# Side-chain swaps in a nanobody against a sigma-70 region 2 domain

The surface covered by the nanobody comprised two helical stretches and the C-terminal tail of an RNA polymerase sigma-70 region 2 domain-containing protein from Flavivirga rizhaonensis. It mixed basic side chains with aromatic and aliphatic ones. All structures and binding effects described here came from prediction, and none from experiment.

Target sequence: MNNKIFSNKELMERVKRSDHKAYKLLYERLWESLYIKAFSMLGDKDLAKDVIQDIWISLWEGRSEIKNDNIEGYLMNAVRFKVYNEFRNLKYQNYLLS

Starting nanobody: QVQLVESGGGSVQAGGSLRLSCVASGDTSDTDAMGWFRQAPGKEREGVAALLVVDGDPYYADSVKGRFTVSLDNAKNTVYLQMNSLKPEDTALYYCAALDVLIRRGKAILKPDYWGQGTQVTVSA

With each chain numbered sequentially, binder D32 in CDR1 initially paired with target K37 and R80. CDR2 lay against target N77, R80, Y84 and Y92, while CDR3 reached from target M41 to the tail. Each round applied its swaps to the running best.

## 1. R104K

With R104K in CDR3, the nanobody was predicted to bind far more weakly. The arginine had hydrogen-bonded to the backbone of target M41, whereas the lysine variant could not be placed reliably. Positive charge alone was apparently insufficient.

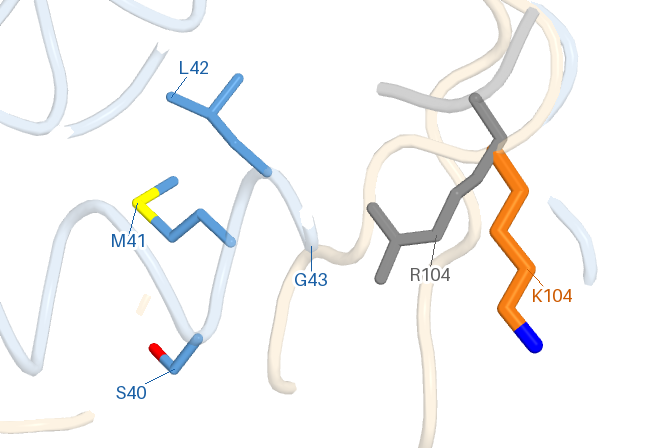
R104K beside target S40 to G43, with the old side chain gray, the new one orange and target residues blue. In every panel, a dashed line is a polar contact in that particular model; the discussion ignores those that don't recur across predictions.

## 2. D32E

D32E in CDR1 left predicted affinity about the same and was not kept. The longer glutamate preserved the salt bridges to target K37 and R80, although the binder shifted and its S29 lost a backbone hydrogen bond to R80. Either acid seemed to serve.

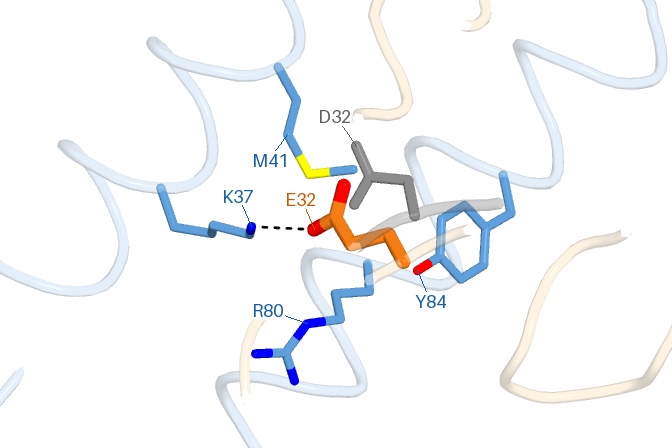
D32E with target K37, M41, R80 and Y84.

## 3. G106A+A108L

The CDR3 pair G106A+A108L was superior by the score and became the running best. Binder position 106, which had only grazed target L90, now rested against Y92. Position 108 exchanged contacts with target L90, Y92 and Q93 for packing against F87, and binder D57 gained a salt bridge to target R88. Greater hydrophobic burial may have helped, but neither swap could be credited separately.

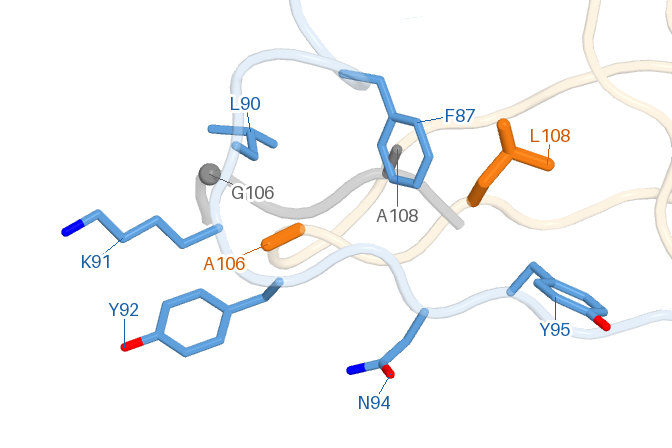
G106A+A108L near target F87, L90, Y92 and Y95.

## 4. L110V

L110V in CDR3 made little difference to predicted affinity and was set aside. The leucine had only brushed target L96 to S98, so there was probably little to lose when the shorter valine made no lasting contact.

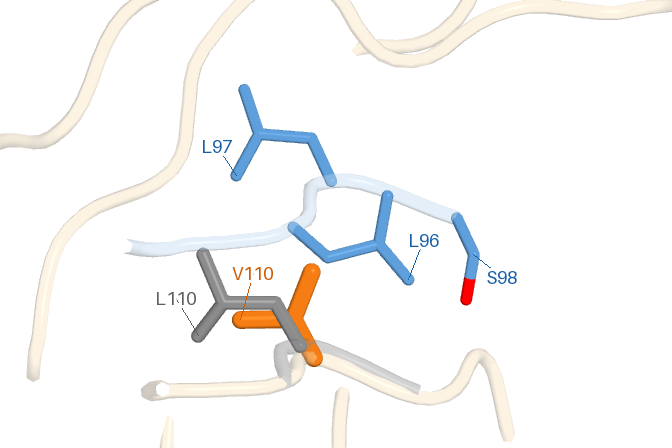
L110V beside target L96, L97 and S98.

## 5. V101M

The CDR3 swap V101M scored about level with the running best, which stood. Methionine retained valine's contacts with target M41 and Y84 and also reached R80, while binder D57 lost its salt bridge to target R88. Gains and losses may have cancelled.

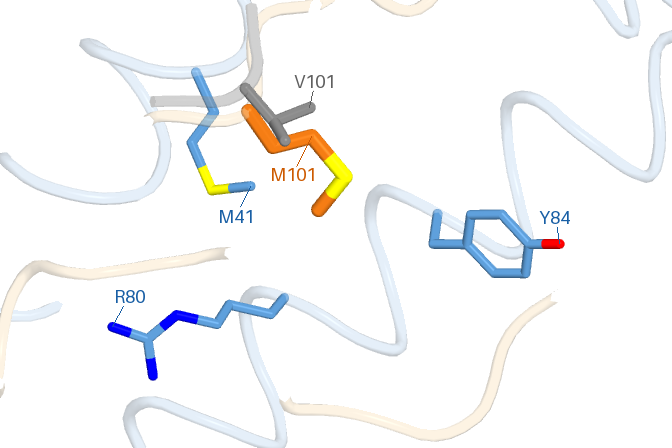
V101M with target M41, R80 and Y84.

## 6. D32N

Predicted affinity was far lower after D32N, and no dependable binding arrangement emerged. Asparagine resembles aspartate in size but cannot form salt bridges with target K37 and R80. Given the tolerance of glutamate, this pointed to a need for negative charge.

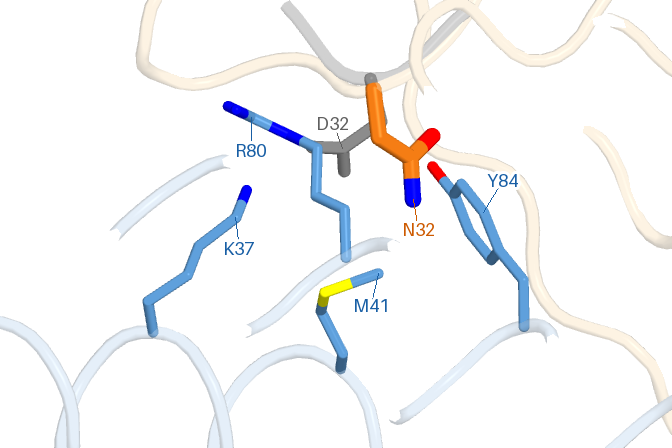
D32N laid onto the earlier design's pose, near target K37 and R80.

## 7. D57E

D57E in CDR2 was predicted to bind more tightly and was carried forward. Aspartate had formed a salt bridge with target R88, whereas glutamate packed against that residue, and binder V54 lost contact with target R80. These changes did not readily explain the gain.

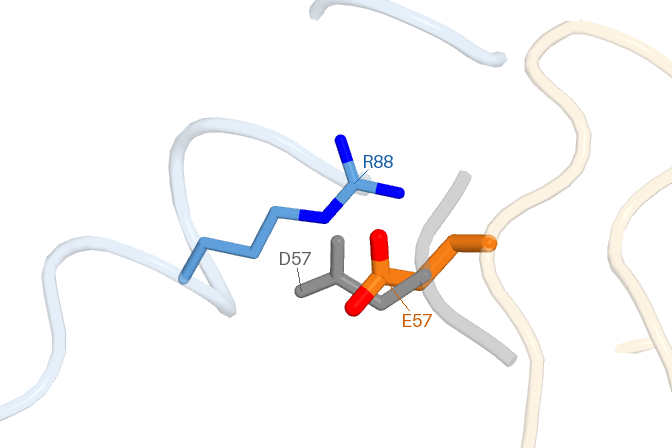
D57E beside target R88.

## 8. D32H

D32H was far inferior by the score. Where aspartate had bridged target K37 and R80, histidine left the complex without a credible placement. Its ring is mostly uncharged at neutral pH, which again suggested that this basic patch required an acid.

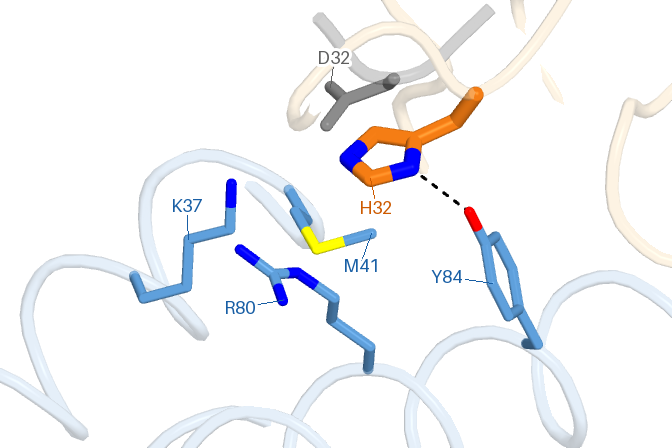
D32H with target K37, M41, R80 and Y84.

## 9. L108F

L108F lowered predicted affinity. In the running best, the leucine by now lay against target F87 and Y95 and made backbone hydrogen bonds with N94 and L96. Phenylalanine instead met target Y84 and Y92 in a shifted pose, and binder Y59 and Y60 lost their contacts with target Y95. The rigid ring probably fitted the leucine's site poorly.

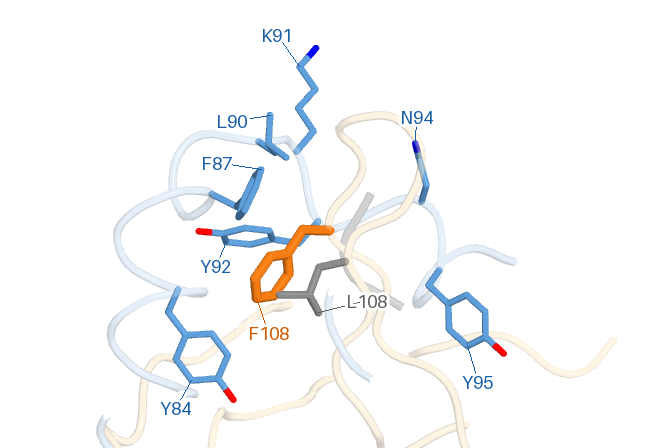
L108F among target Y84, F87, Y92 and Y95.

## 10. V101L+L108V

The variant V101L+L108V was predicted to bind far more weakly. Binder L101 added target M41 to the existing Y84 contact. Binder V108 kept the backbone bond to target L96 but lost that to N94, and left F87 and Y95 for Y92. Losing this aromatic packing was a plausible cause, although the swaps were not separated.

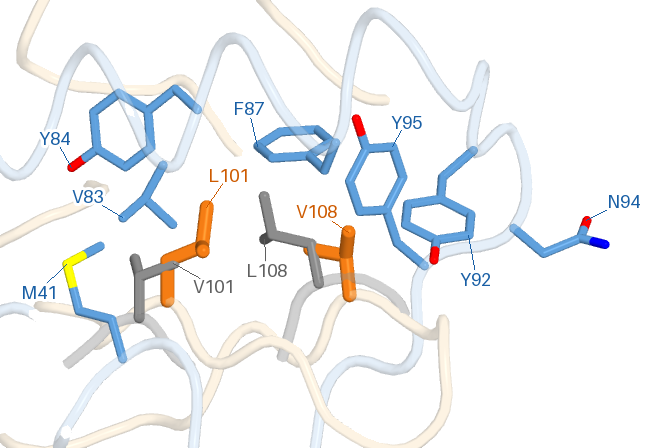
V101L+L108V with target M41, Y84, F87, Y92 and Y95.

## 11. A50V

A50V in CDR2 gave a much lower predicted affinity. Alanine had lightly touched target L97, and valine held no stable contact. Binder K107 also lost its packing against target Y95, and binder L110 its backbone bond to target S98, suggesting that the added bulk disturbed the seating of the tail.

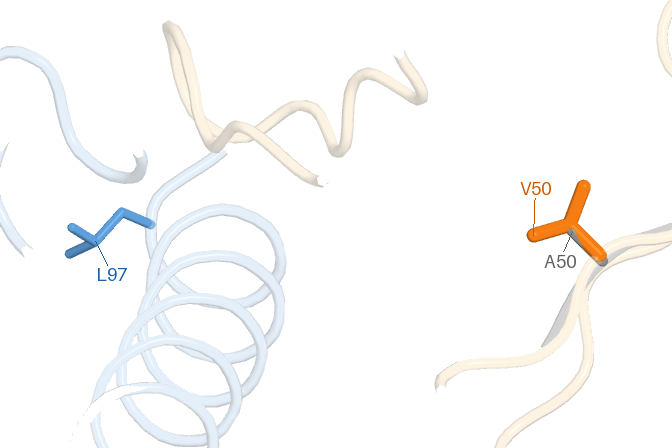
A50V beside target L97.

## 12. L52E+A106W

By the score, L52E+A106W was far inferior, and its placement was uncertain. Binder L52 in CDR2 had packed against target Y84, while binder A106 had skimmed target F87, L90, Y92 and N94. A charge at a hydrophobic contact, an oversized ring, or both could have been responsible.

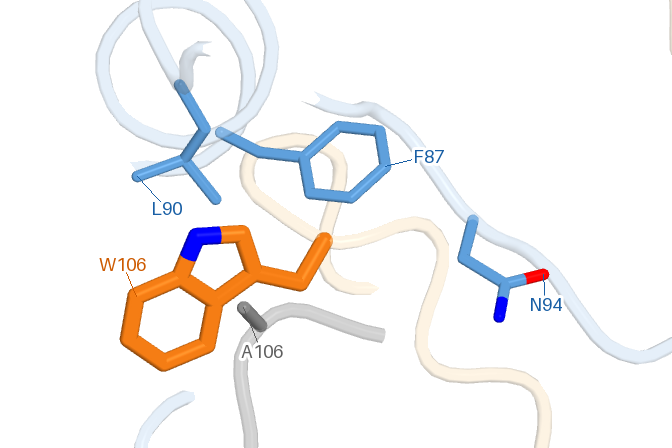
A106W laid onto the earlier design's pose, near target F87, L90 and N94.

## 13. D55N+R104I

D55N+R104I was predicted to bind much more weakly. In CDR2, D55 had packed against target F81 and formed a salt bridge with R88, both of which asparagine merely grazed. Isoleucine, having no side-chain donor, lost arginine's hydrogen bonds to the backbone of target S40 and M41. Either loss could have mattered, and a new salt bridge from binder E57 to R88 evidently did not compensate.

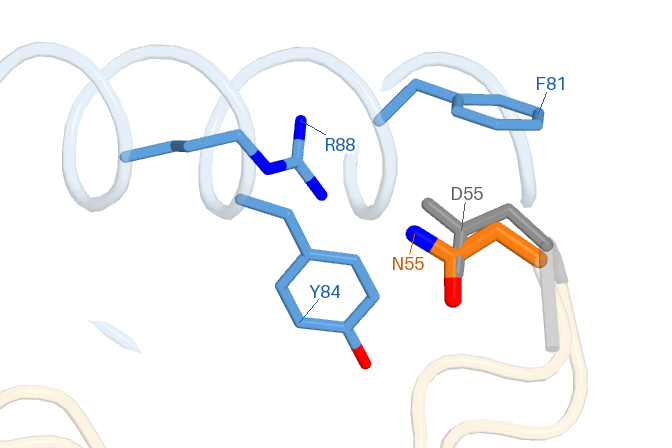
D55N with target F81, Y84 and R88.

## 14. E57V

Predicted affinity was essentially unchanged by E57V, so glutamate stayed. Valine packed against target R88 as glutamate had, implying that negative charge was dispensable at this position.

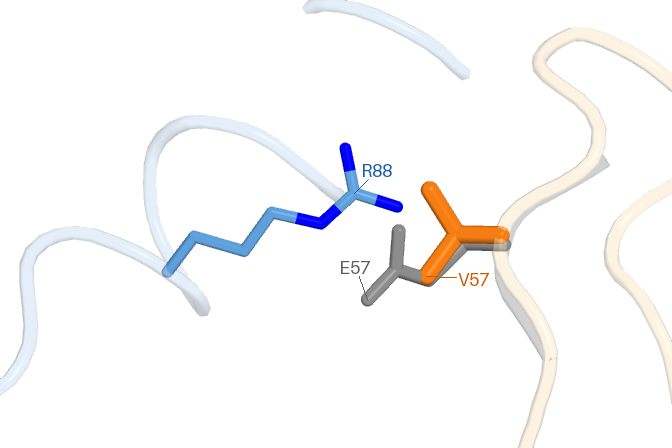
E57V beside target R88.

## 15. I109W

I109W in CDR3 was far inferior by the score. Isoleucine had made only glancing contact with target L96 and S98, tryptophan found no steady partner, and binder K107 lost its packing against target N94. The large ring may have disturbed the loop, but the contacts hardly explained so large a fall.

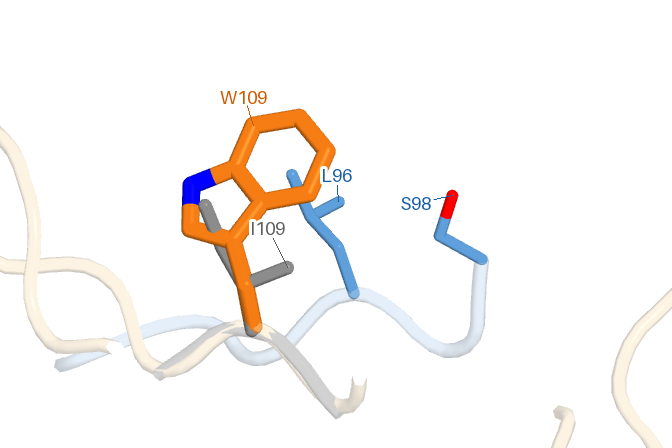
I109W near target L96 and S98.

## 16. L102P

After L102P in CDR3, predicted affinity was far lower. Proline packed against target M41, which leucine had scarcely touched, but binder I103, K107 and P112 lost contacts with target L42, Y95 and S98, respectively. Proline's constrained backbone probably reshaped the loop.

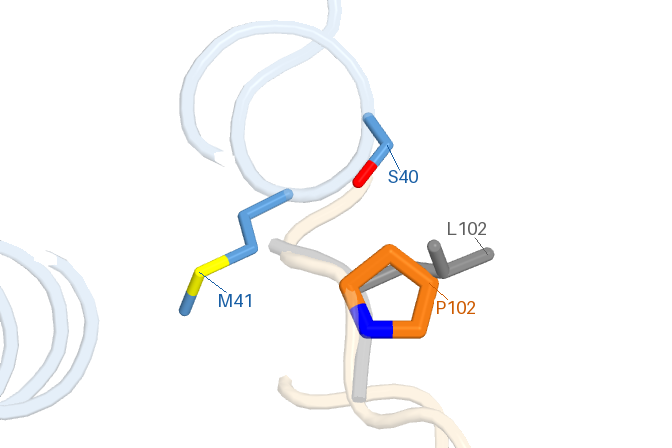
L102P beside target S40 and M41.

## 17. I103L

I103L in CDR3 was predicted to bind more tightly and became the running best. Leucine kept the backbone hydrogen bond with target M41 and the packing against L42, V83 and F87, and additionally reached E86. Binder Y59 gained contact with target F87, while binder E57 lost its packing against target R88. Branching farther from the backbone may have suited this largely hydrophobic pocket.

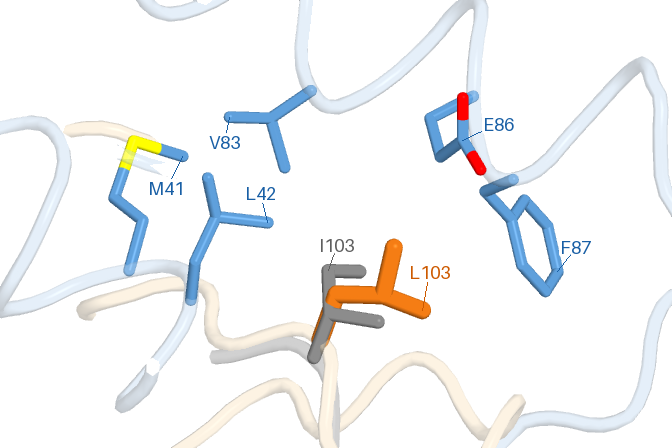
I103L among target M41, L42, V83, E86 and F87.

## 18. R104Q

R104Q was inferior by the score. Glutamine only brushed target S40 to G43, without arginine's hydrogen bonds to the S40 and M41 backbone. Together with the lysine result, this suggested that the reach and multiple donors of arginine mattered.

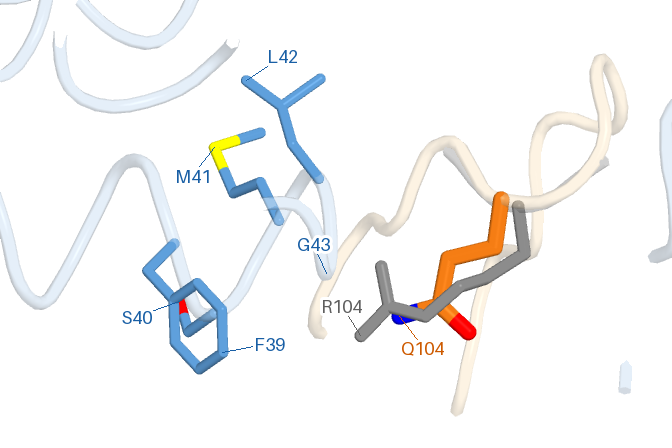
R104Q beside target F39 to G43.

## 19. P112S

P112S in CDR3 left predicted affinity about where it was and was not adopted. Proline's packing against target S98 gave way to a hydrogen bond from serine to that residue's backbone, apparently an even exchange.

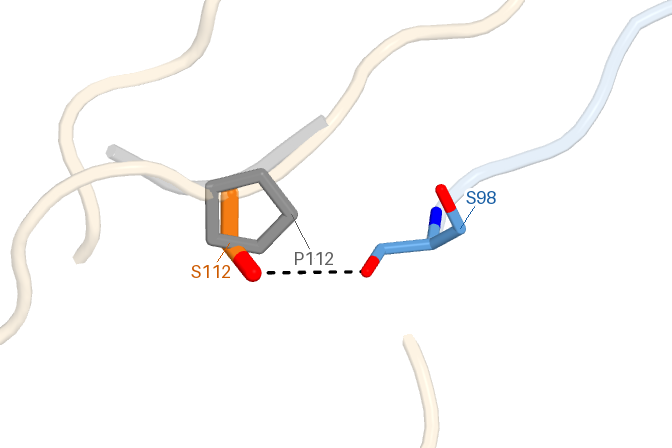
P112S beside target S98.

## The overall best and the target's preferences

The best design carried D57E+I103L+G106A+A108L. It was predicted to bind far more tightly than the starting nanobody, through a confidently modelled interface.

Final nanobody: QVQLVESGGGSVQAGGSLRLSCVASGDTSDTDAMGWFRQAPGKEREGVAALLVVDGEPYYADSVKGRFTVSLDNAKNTVYLQMNSLKPEDTALYYCAALDVLLRRAKLILKPDYWGQGTQVTVSA

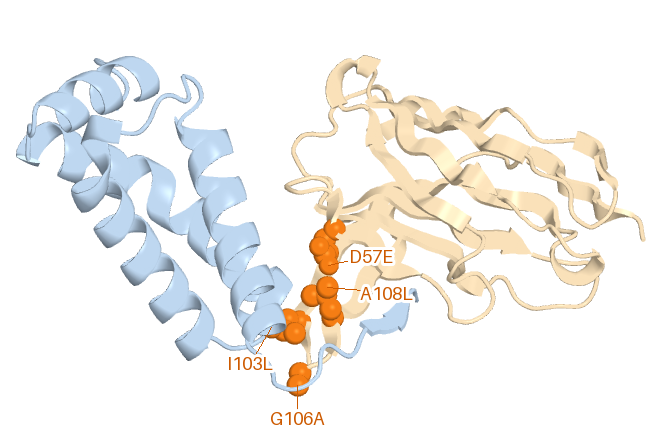
The final complex, with the target pale blue, the binder pale orange and side chains that differ from the start as orange spheres.

The predictions favored an acid at binder position 32, facing target K37 and R80, and arginine at 104, bonded to the backbone of target S40 and M41. They favored leucine at binder 103 against target L42, V83 and F87, and leucine at binder 108, introduced with A106, against target F87 and Y95. In the final model, binder L52, V54 and D55 covered the helix around target F81, Y84 and R88, while the backbone of binder L108 and L110 paired with the target's tail.

Binder positions 57, 101, 110 and 112 tolerated some variation. The predictions disfavored removing the charge at 32, replacing arginine at 104, placing proline at 102, and adding bulk at 50 or 109 or going beyond leucine to phenylalanine at 108.